# Fitting a minibinder to a YbaB/EbfC family protein

A tryptophan in a target loop marks one end of this binding site, which continues along a helix bearing leucines, alanines, arginines and a methionine. The target is a YbaB/EbfC family DNA-binding protein from Actinomycetes, and the binder is a 66-residue minibinder with two helices joined by a loop.

Target sequence: MSGPGTSLAASLLARVRKQRDLMQSLAEHTAAVSVRVTSRDQSVSAEVDAHGALSGLWLGSSAARLGADVLAKLIVDTAQEAARHAMERHAFLFKEFNARMAELEKTPLTCWDGSTFVPGEDPDAEKDAREVAGSPEDPAK

Starting binder: DDDDDDDEDDEKYRELKRVLREAAEIFWDFLEKMKKFSDGGNFDFYGLFKMFFKRFIKLVFKLFKA

Predicted starting complex, target first:
């Protein structure tokens, strides 16, 4: 082993590859989100994607008997219900992504000098490290 | 002496450049792949990715400073 710099570089690159994988997984899962909701009287079904955009609307045979104002409100309410569920699913995916990212950021890393750095384990340790590293190339070293 | 300082500084600089270059390649490749999803318009994946990229670069310089 040629030194701590080789271990540090390998660790950092492995970390960024895992971060890339997490972000790609988030993009794939969010793109696949689709929610369909049907009104209680079954006269309206609405489908939305992950960000709540309407992607489908179906009216049943009974919809015409509601009158224009009642039907319009039911369409909006049904679409909003679907959008709420899609947003909840999206929020869950981001919450899981953030949790996995946070776990990855807790992994210990080796500094160039061979010392161990654990981000986020101790707030005072990060503050102390900032104070020590406030002058990146201290000639007195 | 000169051998110690030159060798360590040269290795440190080479490794720093390698990490930055390879990480940038990984990030740029991901950004190209994400253009298709961002063209759909529902999430700011670019903003999210820029935040993690900046945090990663700060981490790299922090750990190489020792």
């Amino acid at each position: 082993m040629s030194g701590p710099g080789t271990s540090l570089a390998a660790s950092l690159l492995a970390r960024v590859r895992k971060q890339r994988d997490l972000m790609q997984s988030l993009a794939e899962h969010t793109a696949a989100v689709s929610v369909r909701v049907t009104s209680r009287d079954q006269s309206v079904s609405a489908e939305v994607d992950a960000h709540g955009a309407l992607s489908g609307l179906w009216l049943g045979s009974s919809a015409a008997r509601l009158g224009a104002d009642v039907l319009a409100k039911l369409i909006v309410d049904t679409a909003q219900e679907a959008a709420r569920h899609a947003m909840e699913r999206h929020a869950f995916l981001f919450k899981e992504f953030n949790a996995r990212m946070a776990e990855l950021e807790k992994t210990p890393l080796t500094c160039w000098d061979g010392s161990t750095f654990v981000p986020g384990e101790d707030p005072d340790a990060e503050k102390d490290a900032r104070e020590v590293a406030g002058s990146p190339e201290d000639p007195a070293k | 002496d000169d051998d110690d300082d030159d060798d360590e500084d040269d290795e440190k600089y080479r490794e720093l450049k390698r990490v930055l270059r390879e990480a940038a390649e990984i990030f740029w490749d991901f950004l190209e792949k994400m253009k298709k999803f961002s063209d759909g318009g529902n999430f700011d994946f670019y903003g999210l990715f820029k935040m993690f990229f900046k945090r990663f670069i700060k981490l790299v310089f922090k750990l190489f400073k020792a």

All structures and binding effects described here are computed, so none should be taken as an experimental finding. Every change is made in the binder, and each variant is built on and compared with the running best, initially the starting design.

## Variant 1: E11K and F64A

Binder E11, in the first helix, rests against target W112, while F64, in the second, touches target L8 and W112. Does binding go down after E11K and F64A?

Prediction: No, it likely stays about level, and the starting design is kept. K11 has no stable partner and A64 only grazes target W112. Binder E15 and L16 now engage that tryptophan, which may offset the losses.

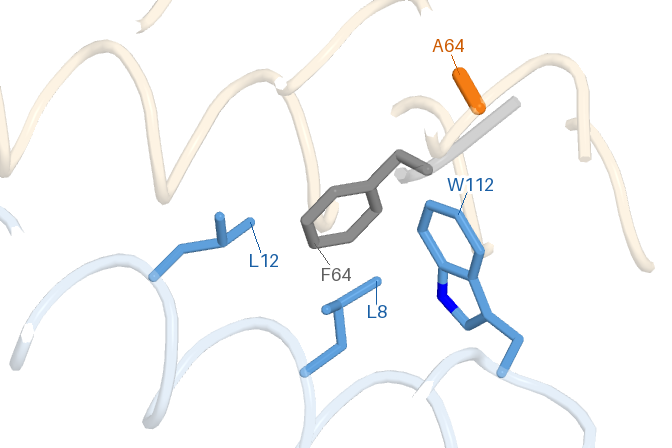
F64A near target L8, L12 and W112, with the old side chain gray, the new one orange and target residues blue. Only one of the repeated predictions is pictured each time, with dashes for its possible hydrogen bonds; the discussion ignores those that don't recur across predictions.

## Variant 2: L48E

Binder L48, in the second helix, lies against target F97. True or false: L48E would boost affinity.

Prediction: False; modelled affinity hardly moves, and leucine stays. E48 meets target F94 instead. The carbon stem of glutamate may supply some nonpolar contact despite its charged tip.

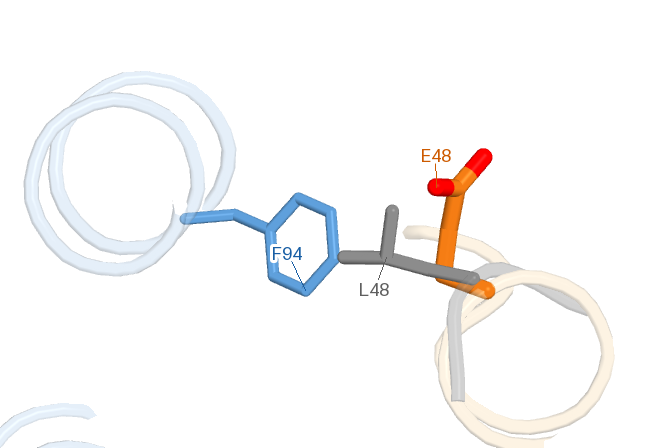
L48E beside target F94, with the old binder laid onto the new pose.

## Variant 3: F43Y and F45W

Binder F43, in the connecting loop, touches target T30, H90 and F94. F45, in the second helix, covers target L26 and A27. In which direction do F43Y and F45W shift affinity?

Prediction: Neither direction; affinity is likely unchanged, and the pair is set aside. Y43 retains only target F94, while W45 keeps the old partners and adds target T30 and F94. The larger ring seems to take over surface that its neighbor gives up.

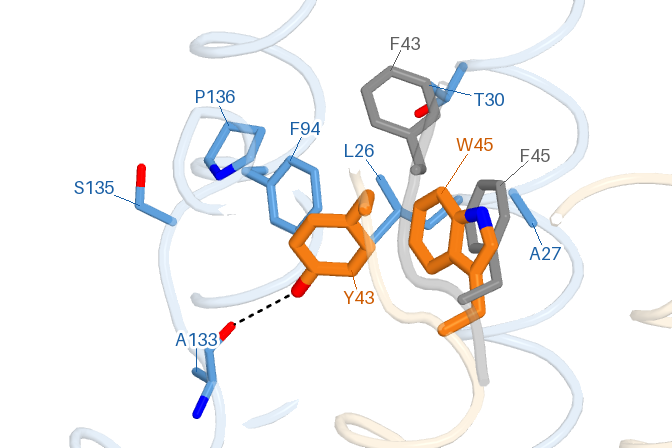
F43Y and F45W with target residues including L26, A27, T30 and F94.

## Variant 4: F49T

Binder F49 sits in the second helix without a lasting target contact. Does F49T weaken binding?

Prediction: No, computed binding strengthens instead, and F49T enters the running best. T49 only brushes target M23, which does little to explain the gain. Removing a bulky, unengaged ring might let neighboring side chains settle more comfortably.

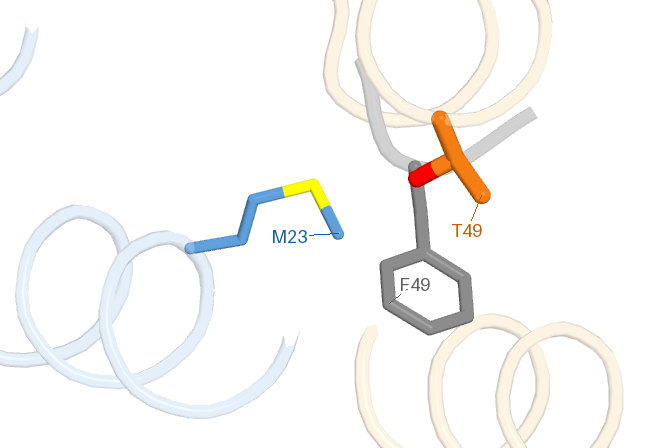
F49T beside target M23.

## Variant 5: G47D and L59I

In the binder's second helix, G47 has no regular partner, while L59 nestles among target L12, L109 and F117. True or false: G47D with L59I would raise affinity.

Prediction: False; expected affinity stays about level, and neither change is kept. D47 remains unengaged, and I59 holds target F117 while exchanging the two leucines for target P119. This patch appears to tolerate a differently branched hydrophobic side chain.

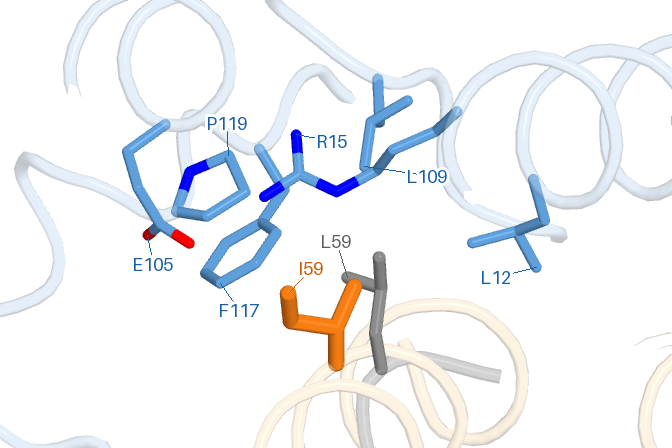
L59I with target residues including L12, L109, F117 and P119.

## Variant 6: F37I and F64W

Binder F37, late in the first helix, lies over target A27, E28 and A31. At the other end of the site, binder F64 meets target L8, L12 and W112. Which way do F37I and F64W move affinity?

Prediction: Neither way; affinity likely holds, and the running best stands. Neither new side chain keeps a steady hold on the target, although binder A23 gains contact with target V16. The two phenylalanines may matter less than their contacts suggest, consistent with the earlier variant containing F64A.

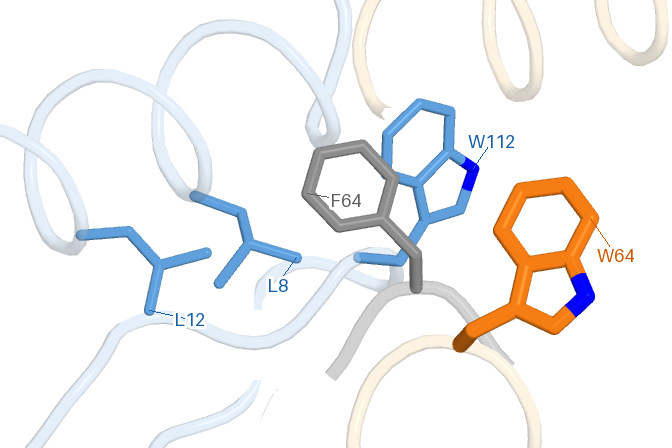
F64W near target L8, L12 and W112.

## Variant 7: K12Y

Binder K12, early in the first helix, leans on target W112. Does binding fall after K12Y?

Prediction: No, it is expected to stay level, and lysine remains. Y12 also touches target W112, but binder E8 loses its hydrogen bond to that residue. A lysine's long carbon chain can already cover an aromatic face, so a ring may add little.

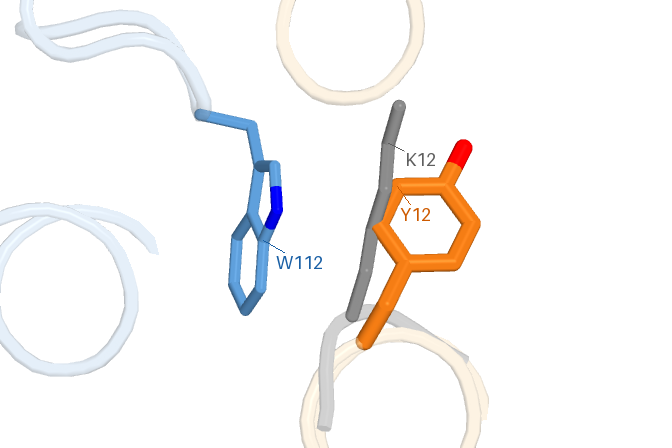
K12Y beside target W112.

## Variant 8: D44E and M51R

Binder D44, in the loop, just reaches target K141, and M51, in the second helix, has no persistent contact. True or false: D44E with M51R would improve affinity.

Prediction: False; computed affinity is much the same, so the pair is dropped. E44 hydrogen-bonds to target H90 and touches F94, while R51 hydrogen-bonds to the backbone of target P139. Binder F43, however, loses target T30 and H90. The gains and losses may cancel, especially as new polar bonds must compete with water.

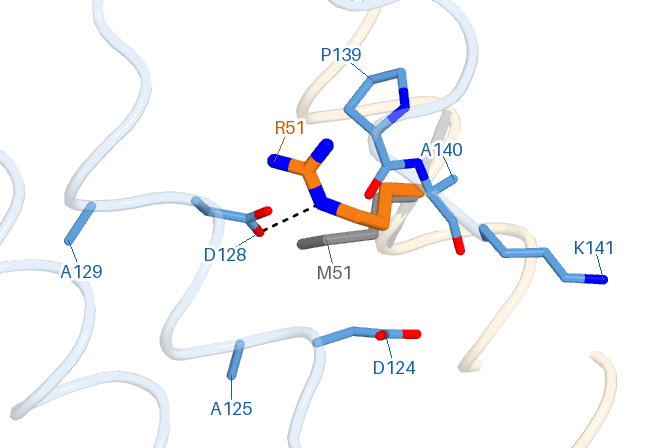
M51R with target residues including D128, A129 and P139.

## Variant 9: K62E

Binder K62, late in the second helix, lies along target F117. In which direction does the charge reversal K62E shift affinity?

Prediction: Neither; affinity likely stays where it was, and the change is not kept. E62 still touches target F117, suggesting that this contact depends more on the side chain's carbon stem than on its charge.

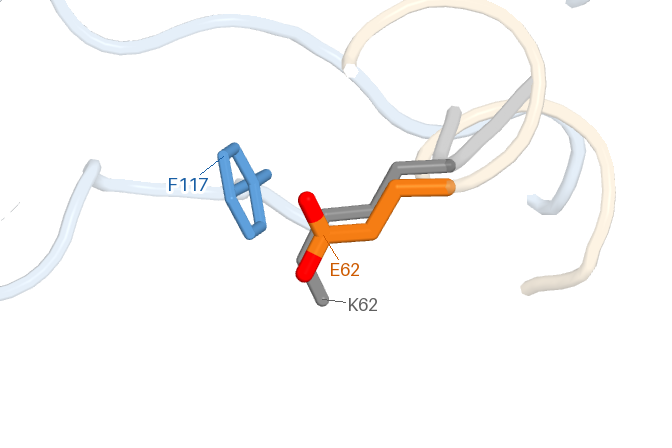
K62E beside target F117.

## Variant 10: M34Q

Binder M34, in the first helix, sits against target A27. Does M34Q reduce binding?

Prediction: No, modelled binding holds about steady, and the running best is unchanged. The more polar Q34 only skims target Q24 and A27, and binder F37 loses target A27 and A31. Close packing on these alanines appears dispensable.

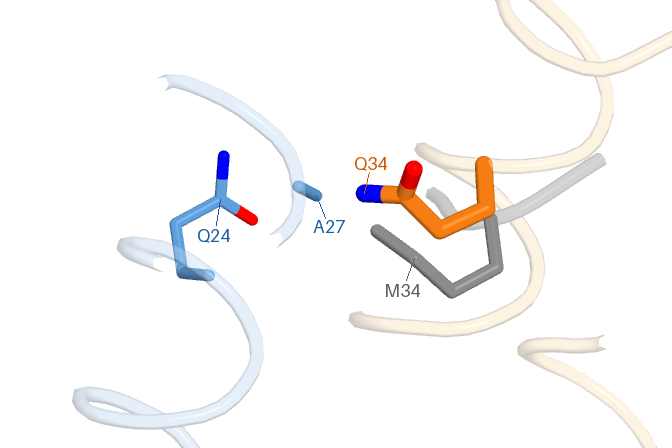
M34Q near target Q24 and A27.

## Variant 11: L16A and M34I

In the binder's first helix, L16 has no consistent target contact, and M34 touches target A27. True or false: L16A with M34I would boost affinity.

Prediction: True; predicted affinity goes up, and both changes join F49T in the running best. A16 remains unengaged, and I34 lightly touches target Q24 and A27. The contacts closely resemble those after M34Q, so they do not explain the gain. The binder's own packing may improve, but neither change can be credited alone.

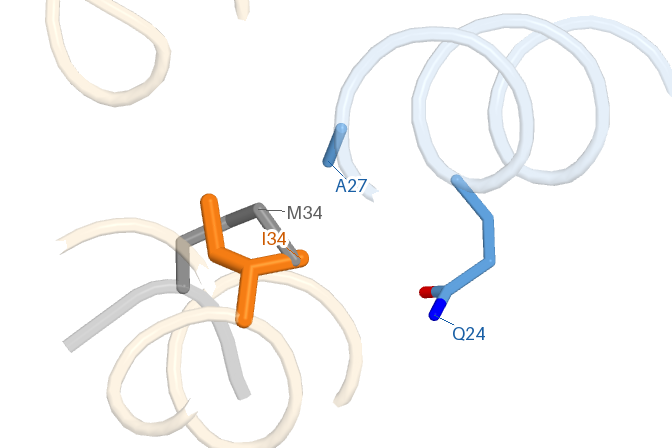
M34I near target Q24 and A27.

## Variant 12: F30I

Binder F30, in the first helix, spreads across target R20, M23 and Q24. Which way does F30I shift affinity?

Prediction: Downward; affinity likely drops, and phenylalanine stays. I30 reaches the same residues, so the difference may lie in the quality of the fit. A broad, flat ring plausibly covers these long side chains better than a compact, branched group.

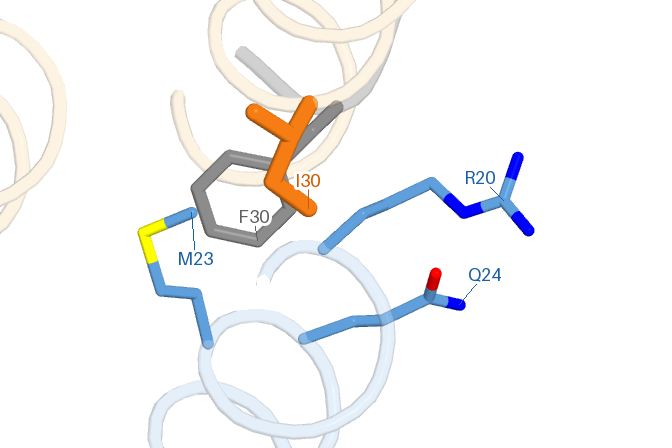
F30I against target R20, M23 and Q24.

## Variant 13: F45E

Binder F45, at the start of the second helix, rests on target L26 and A27. Does binding go down after F45E?

Prediction: Yes, it is predicted to go down, and the change is discarded. E45 finds no stable contact, probably because leucine and alanine offer a carboxylate nothing in return for shedding water. Tryptophan was tolerated here alongside F43Y, which fits a preference for a large hydrophobic group.

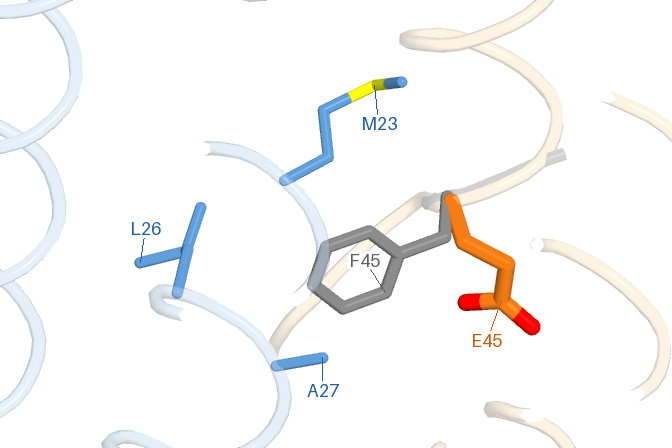
F45E near target M23, L26 and A27.

## Variant 14: F52Y

Binder F52, midway along the second helix, fits among target M23, F97 and M101. True or false: F52Y would increase affinity.

Prediction: False; modelled affinity stays about level, and F52 is retained. Y52 keeps target F97 and M101 but loses M23. The shared ring probably does most of the work, with no evident benefit from the hydroxyl.

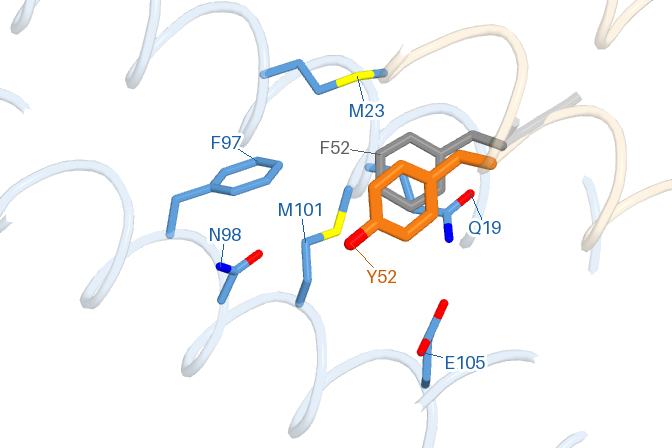
F52Y with target residues including M23, F97 and M101.

## Variant 15: K33I

Binder K33, in the first helix, makes no sustained contact with the target. In which direction does K33I move affinity?

Prediction: Sharply downward; the expected loss is large, and lysine is kept. I33 now presses against target M23 and Q24, while binder F27 loses the former and binder F30 the latter. A new salt bridge from binder D29 to target R20 does not rescue the variant. The added hydrophobic group may draw the helix into a poorer fit at the expense of its aromatic contacts.

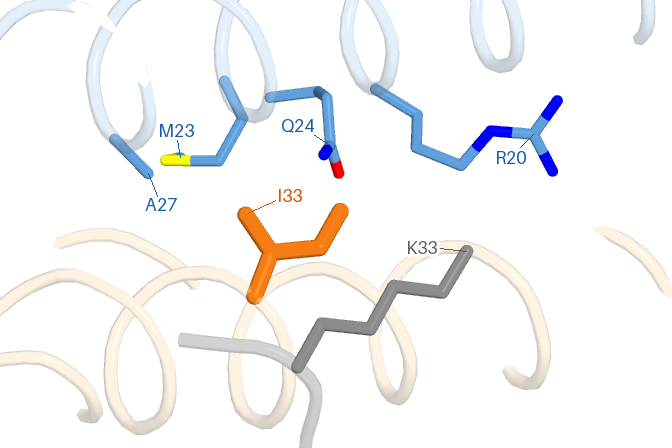
K33I near target R20, M23, Q24 and A27, with the old binder laid onto the new pose.

## Variant 16: I26V and G40L

Binder I26, in the first helix, touches target V16, R17 and R20. At the end of that helix, the backbone of G40 hydrogen-bonds to target H51. Do I26V and G40L weaken binding?

Prediction: Yes, computed binding falls steeply, and neither change is kept. V26 retains the same partners, while L40 contacts target T30, A31, A50 and H51. The pose shifts, and distant binder residues E8 and E11 lose a hydrogen bond and a packing contact, respectively, with target W112. Leucine may lever the binder out of place, though the two changes cannot be separated here.

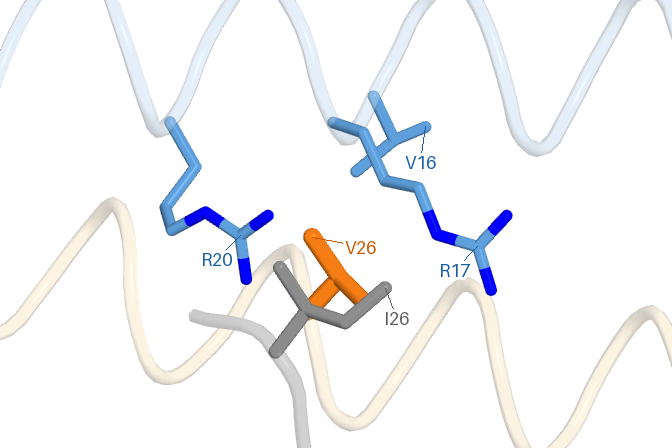
I26V beside target V16, R17 and R20.

## Variant 17: I26V and K33I

In the running best, binder I26 meets target V16, R17 and R20, while binder K33 has no regular partner. True or false: I26V with K33I would boost affinity.

Prediction: False; predicted affinity is far lower, and the running best stands. V26 keeps its partners, and I33 again engages target M23 and Q24 as binder F27 and F30 lose contacts there. K33I alone gives a large drop and could account for this one, leaving the effect of I26V unresolved.

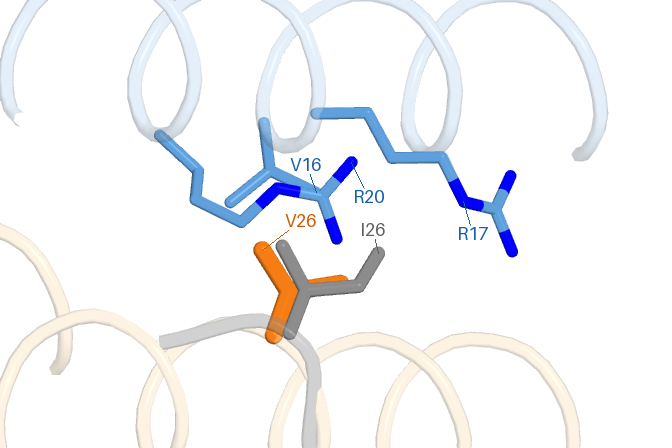
I26V with target V16, R17 and R20.

## What this target wants from a binder

The best design overall carries L16A, M34I and F49T. It is predicted to bind better than the starting design, and its interface is modelled with confidence.

Final binder: DDDDDDDEDDEKYREAKRVLREAAEIFWDFLEKIKKFSDGGNFDFYGLTKMFFKRFIKLVFKLFKA

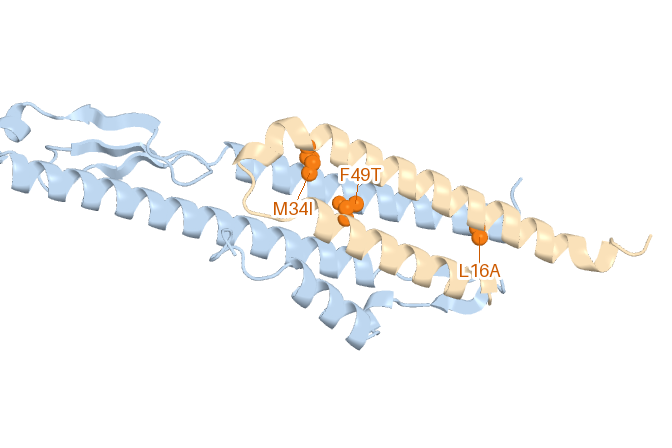
The whole final complex, with the target pale blue, the binder pale orange and the side chains changed by L16A, M34I and F49T as orange spheres.

The predictions favor a long, mostly hydrophobic face. The clearest preferences are for an aromatic ring at binder position 30, across target R20, M23 and Q24, and a large hydrophobic side chain at position 45, over target L26 and A27. Either phenylalanine or tyrosine suits position 52, beside target F97 and M101.

Binder V19, I26, F27, F56 and L59 extend this face along target L12 and V16. Binder L63 fills the patch around target L8, L109 and F117 and forms a backbone hydrogen bond with target W112. These roles rest mainly on the modelled contacts. Binder positions 12, 48 and 62 tolerate the substitutions tried, as do 37 and 64 within paired changes.

At the margins, the predictions favor threonine at binder position 49 and alanine at 16 together with isoleucine at 34, although these residues make little or no target contact. They argue against isoleucine at 30, glutamate at 45 and especially isoleucine at 33 or the pairing of I26V with G40L. The most damaging variants all add nonpolar contacts while disturbing established ones, so the favored designs are those that preserve the central aromatic packing and the overall pose.